# A minibinder on the helical face of a Streptomyces protein

The surface we are looking at is mostly helical, with loops at its edges. It mixes leucines, valine and isoleucine with histidines and charged side chains, and it belongs to our target, a TIGR03086 family protein from Streptomyces.

Here is the target: MPLPGGGTGPRIVDLHLLEAVLHSWDLATATGQDRTGDPDAVQAAVAGWYGNFPDEIRAVTGMFGPSKPAADDAPAADRLAAYFGRTG

And here is the starting binder, 93 residues long: MRRWYRGAKQNIFNEYDILFKRGGGAVERFVKRFSKDSLNEVKFLEADPKVDPKDAKKLKKMAEKLKKAPKKATLKEVKDVMSLVTDIVEKKA

Structure prediction before any mutation:
């Protein structure tokens, strides 16, 4: 099952980073906390995945919901979360 | 980048503590998503020849338990899943 950006080994490590960032955002949302996240982690997840996980791959893999809109000036973690189907 | 992964884990563990203190529907909603994502990731780990298949099987069993009964999920179970994922990732690093 392919991931965007190539092979399974190093890309799986990047996927774990993305999921950690998204789960942190989900937890902050559920608890009413600041959703900014760790800046270095968020920036790495954006660099690796933002705009690079199209709906076709989401359907094939069963991962994430459809991308959601976010304001261009929203915090990076909010834009990343919306791209990966979060609402908040 | 990979040293960052350890720091991210500690931050998310702090958030798990807060979530489980609130309990209720927030925990159930989070665990449903968490378990689904974990099972999707298991598929990639099972296909990776550098991953010990015993680790992937253990992770799958833990994630399936959470998926079947998200209302009964404990803080320890969620932390254990994330710790195993971290250990698997670090073995490959």
């Amino acid at each position: 099952m392919p991931l965007p950006g190539g092979g399974t080994g190093p890309r799986i490590v990047d996927l774990h980073l993305l999921e950690a960032v998204l789960h942190s955002w989900d937890l902050a949302t559920a608890t009413g906390q600041d959703r900014t996240g760790d800046p270095d982690a968020v920036q790495a997840a954006v660099a690796g995945w933002y705009g690079n996980f199209p709906d076709e791959i989401r359907a094939v893999t069963g991962m994430f919901g459809p991308s959601k809109p976010a304001a261009d000036d929203a915090p990076a973690a909010d834009r990343l979360a919306a791209y990966f189907g979060r609402t908040g | 980048m990979r040293r960052w992964y350890r720091g991210a884990k500690q931050n998310i563990f702090n958030e798990y503590d807060i979530l489980f203190k609130r309990g209720g529907g927030a925990v159930e909603r989070f665990v449903k998503r968490f378990s689904k994502d974990s099972l999707n990731e298991v598929k990639f780990l099972e296909a990776d020849p550098k991953v010990d298949p015993k680790d992937a099987k253990k992770l799958k069993k833990m994630a399936e338990k959470l998926k079947k009964a998200p209302k009964k999920a404990t803080l320890k179970e969620v932390k254990d899943v994330m710790s195993l994922v971290t250990d698997i990732v670090e073995k490959k690093a």

The structures are models, so every effect on binding is computed rather than measured. Each candidate carries a mutation in the binder and is compared with its parent, the best design so far, which I call the incumbent.

## The binder's first and second helices

We begin with Asp37Arg, in helix 2, and predicted affinity goes down. Neither the start nor this candidate docks convincingly, so contacts cannot tell us why.

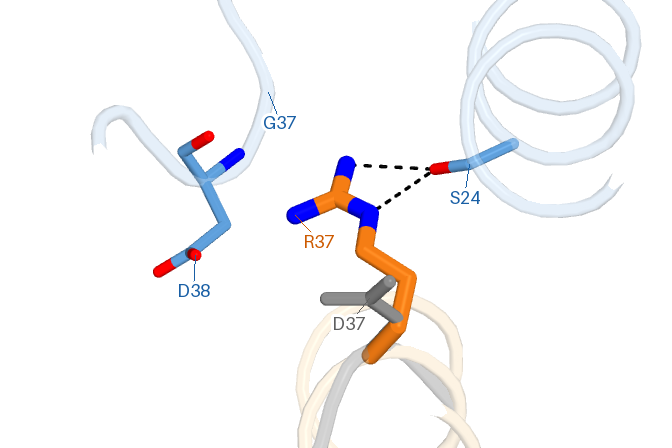
Asp37Arg near target Ser24, Gly37 and Asp38, with the old binder overlaid on the new pose; old side chains are gray, new ones orange and target residues blue. Dashes in these pictures mark polar contacts in a single prediction; only those that persist from model to model count as bonds in the text.

The modeled effect of Arg33Trp, one turn away, is reduced engagement. Again there is no reliable complex to interpret, and we keep the start.

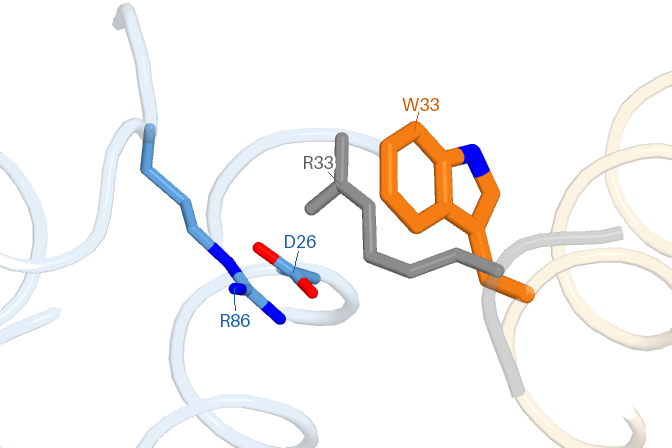
Arg33Trp with target Asp26 and Arg86.

Tyr5Leu, in helix 1, is a large predicted improvement and becomes the incumbent. The binder now settles into a defined position, with Leu5 against target His16 and Leu17. Leucine seems to fit this patch better than a bulky ring with a polar tip.

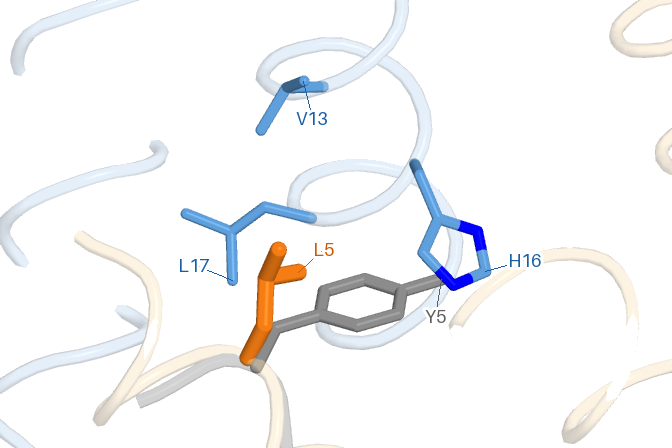
Tyr5Leu with target Val13, His16 and Leu17.

Relative to this incumbent, Asp37Leu is expected to bind far worse. Binder Asp37 hydrogen-bonds to target His23, despite lying against the like-charged target Glu19. With leucine, the docking becomes uncertain. I infer that the hydrogen bond is worth more than relief from the repulsion.

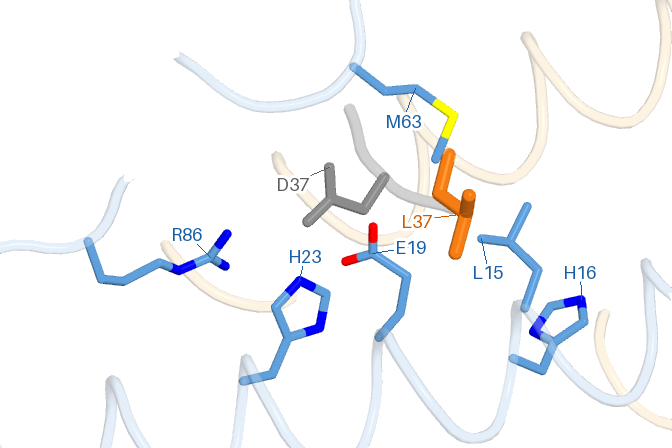
Asp37Leu with target Glu19, His23 and their neighbors.

With Leu5Val, predicted binding deteriorates sharply. Leucine rests on target His16 and Leu17, whereas valine yields no dependable complex. Being hydrophobic is apparently not enough, and the shorter side chain may lack the reach.

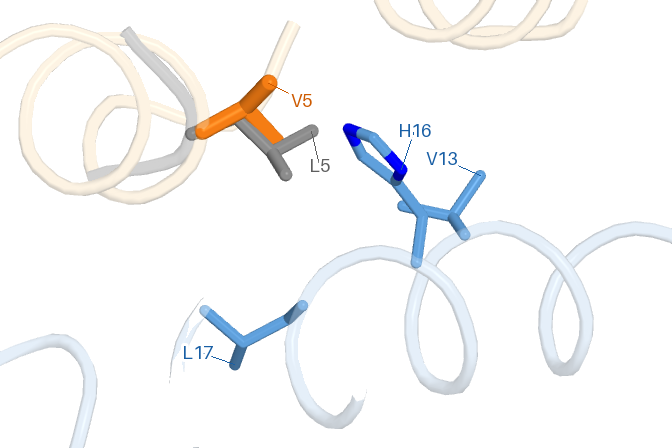
Leu5Val with target Val13, His16 and Leu17.

Swap in Arg33Tyr and we get a much weaker binder in the model. Binder Arg33 forms a salt bridge with target Asp26 while lying against target Arg86. Tyrosine cannot pair charges that way, which may be why the binder loses its defined placement.

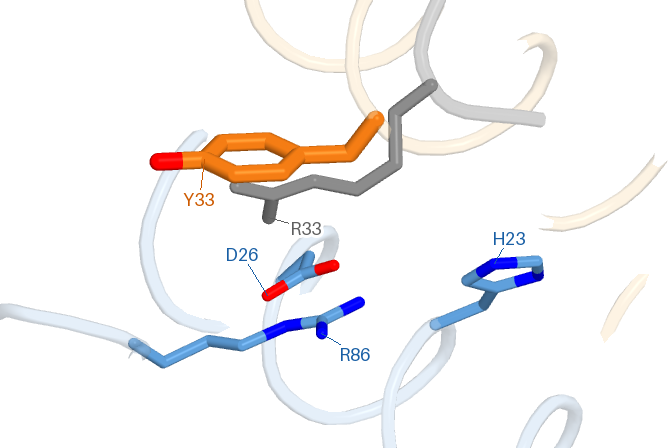
Arg33Tyr with target His23, Asp26 and Arg86.

Predicted affinity for Arg33Met falls steeply, again without a trustworthy complex. Methionine is long and flexible but neutral, suggesting that target Asp26 needs the positive charge itself.

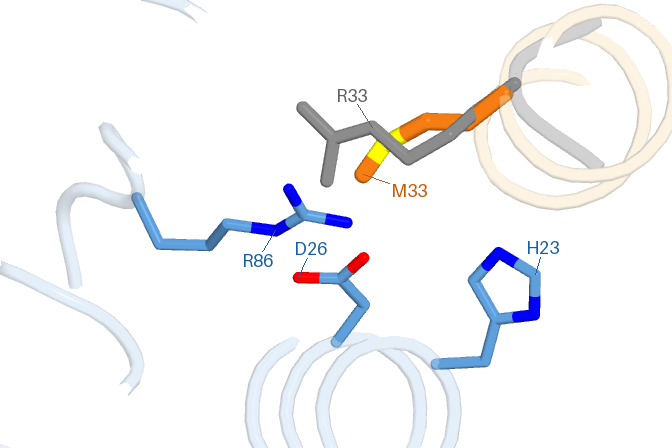
Arg33Met with target His23, Asp26 and Arg86.

## Around the target's His16, Leu17 and Met63

Val89His, in helix 4, greatly reduces computed engagement. Valine sits against target Val13 and His16, and with histidine the docking is unresolved. A larger, polar ring plausibly fits poorly there.

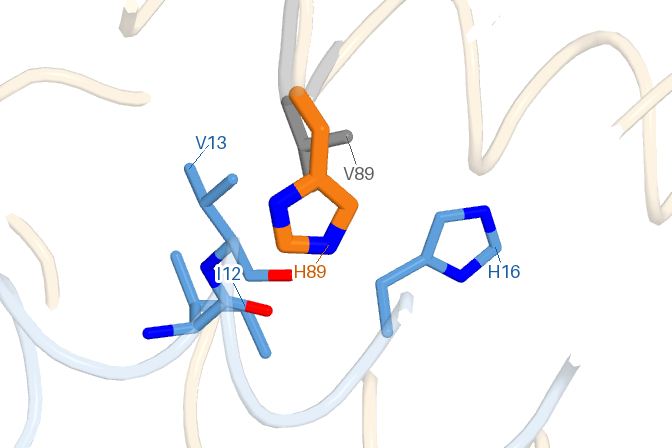
Val89His overlaid on the earlier pose, with target Ile12, Val13 and His16.

Asn40Val, in helix 2, is a predicted regression. Both side chains touch target Met63, but binder Arg33 loses its packing against target Asp26, and binder Asp37 its packing against target Glu19. Binder Glu41 also approaches that glutamate. The cost may therefore be indirect, spread along the helix.

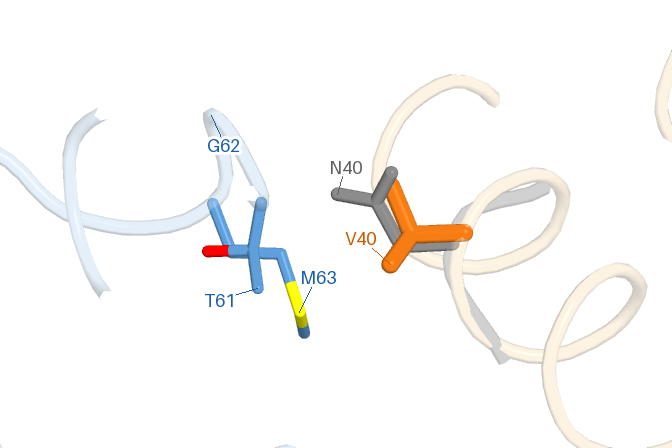
Asn40Val with target Thr61, Gly62 and Met63.

For Met82Gln, in helix 4, modeled binding deteriorates. Methionine's packing against target His16 gives way to a hydrogen bond, and binder Glu41 presses against the like-charged target Glu19. A new hydrogen bond, it seems, need not repay the loss of nonpolar contact.

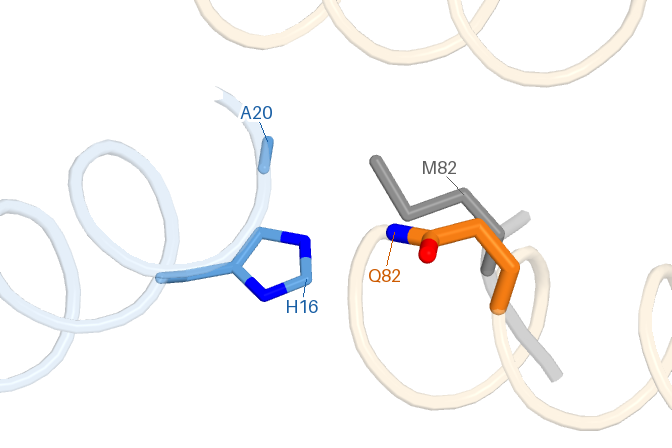
Met82Gln with target His16 and Ala20.

Put in Trp4Ile, in helix 1, and the binder is predicted to be much stronger. Tryptophan touches target Leu17 and Ala44; isoleucine keeps the first and trades the second for target Asp40 and Ala41. Binder Met1 also reaches target Leu17, so the smaller side chain may let this end seat more closely. Our incumbent is now Trp4Ile + Tyr5Leu.

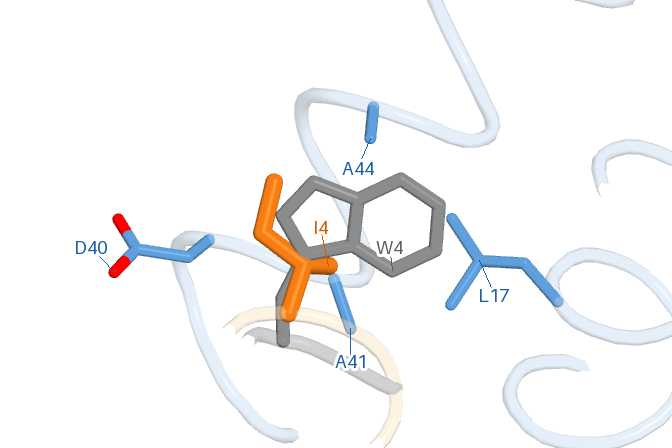
Trp4Ile with target Leu17, Asp40, Ala41 and Ala44.

## Along the target helix from His16 to Thr31

Predicted affinity for Tyr16Leu, in binder helix 1, goes down. Either residue contacts target Leu27, but the surroundings shift. Binder Asp37 gains a salt bridge to target Arg86 and loses its hydrogen bond to target His23, while binder Phe30 and Phe34 take over packing contacts from binder Arg33 and Ile12. The tyrosine may help hold its neighbors in the more favorable arrangement.

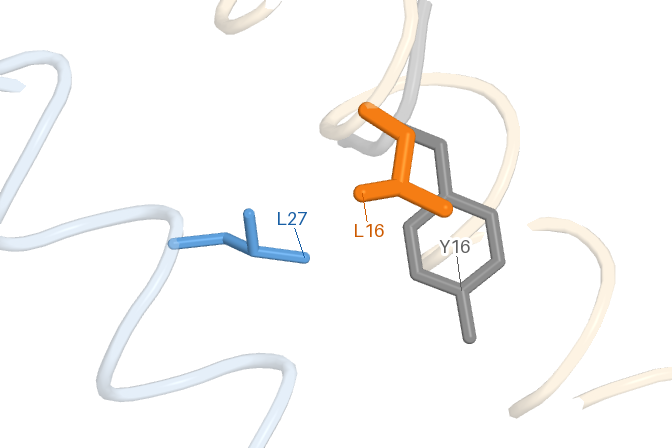
Tyr16Leu with target Leu27.

Val85Met, in helix 4, improves modeled engagement and joins the incumbent. Both residues lie against target His16, and flexible methionine may cover the ring better. The contacts do not really explain the gain, though: binder Lys92 loses a hydrogen bond to the backbone of target Gly9, and binder Glu41 nears target Glu19.

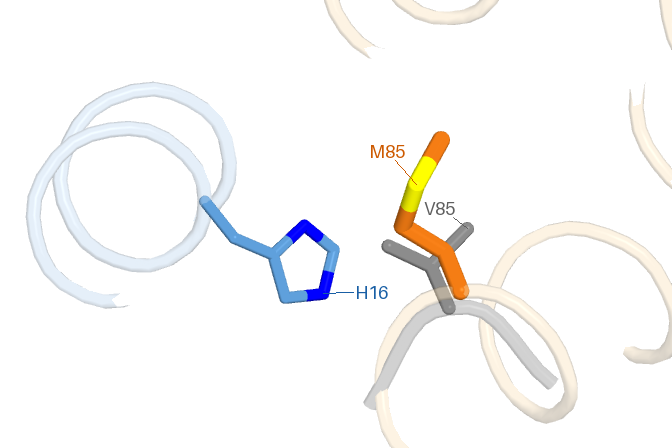
Val85Met with target His16.

Leu19Glu, in helix 1, is a large predicted regression. Leucine spans target Leu27 and Thr31, while glutamate keeps only the threonine. Contacts shift along the helix, with the hydrogen bond to target Ser24 passing from binder Glu15 to the backbone of binder Ala8. A charge on this largely nonpolar patch probably unsettles the helix.

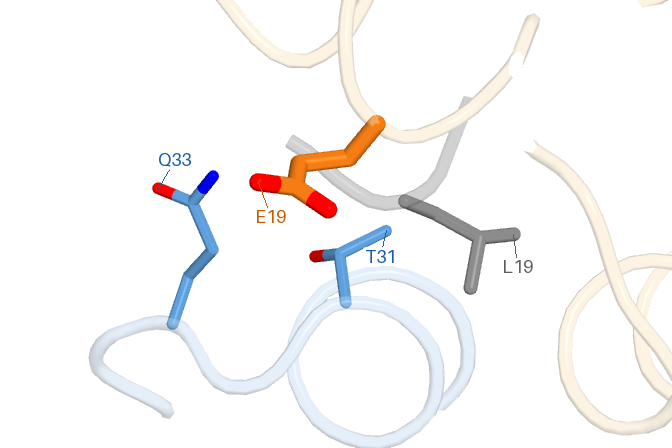
Leu19Glu with target Thr31 and Gln33, the old binder overlaid on the new pose.

## The middle of the binder's second helix

Relative to the incumbent, Lys36Gln is expected to bind about the same, and we do not carry it forward. Lysine only grazes target Gly62 and glutamine finds no consistent partner, so little seems to be at stake.

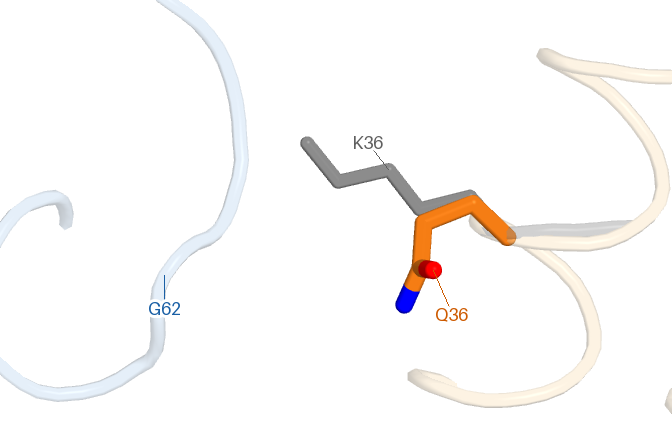
Lys36Gln with target Gly62.

With Asp37Arg, now made in the current incumbent, predicted binding deteriorates severely. Arginine gives up aspartate's hydrogen bond to target His23 for a salt bridge with target Asp26, close to the positive target Arg86. Among other shifts, binder Arg33 stops packing against target Asp26, and binder Leu5 leaves target His16. The two binder arginines may compete for one partner, and, as with leucine, the lost hydrogen bond probably matters.

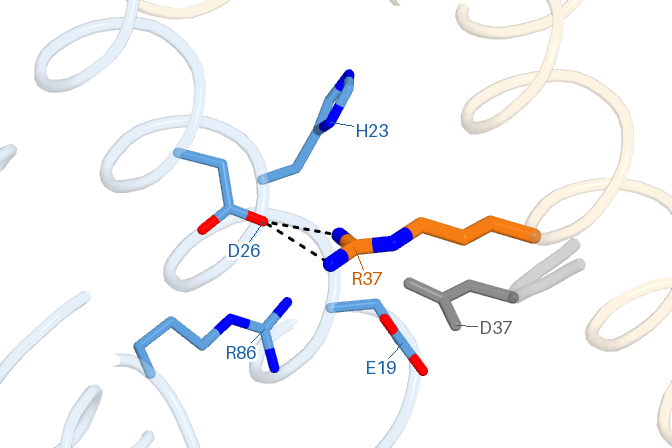
Asp37Arg with target Glu19, His23, Asp26 and Arg86.

## The interface as a whole

The best design is Trp4Ile + Tyr5Leu + Val85Met, which docks confidently and is predicted to bind far better than the start.

Here is its sequence: MRRILRGAKQNIFNEYDILFKRGGGAVERFVKRFSKDSLNEVKFLEADPKVDPKDAKKLKKMAEKLKKAPKKATLKEVKDVMSLMTDIVEKKA

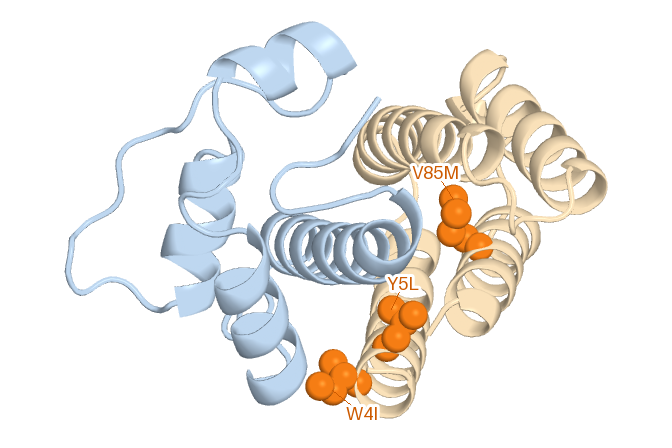
The whole complex, with the target pale blue, the binder pale orange, and binder Ile4, Leu5 and Met85 as orange spheres.

So what does this target want? Around its Val13, His16 and Leu17, the predictions favor nonpolar side chains of well-matched size: isoleucine at binder position 4, leucine at 5, methionine at 82 and 85, and valine at 89. Near target Leu27 and Thr31, they favor binder Tyr16 and Leu19.

On helix 2 they favor polar residues: Arg33 to pair with target Asp26, Asp37 to hydrogen-bond with target His23, and Asn40 beside target Met63. Binder position 36 appears more forgiving.

They disfavor bulky rings at binder positions 4 and 5, a short side chain at 5, and polar replacements at 19, 82 and 89. They also argue against replacing Arg33 or Asp37 merely because a like charge sits nearby.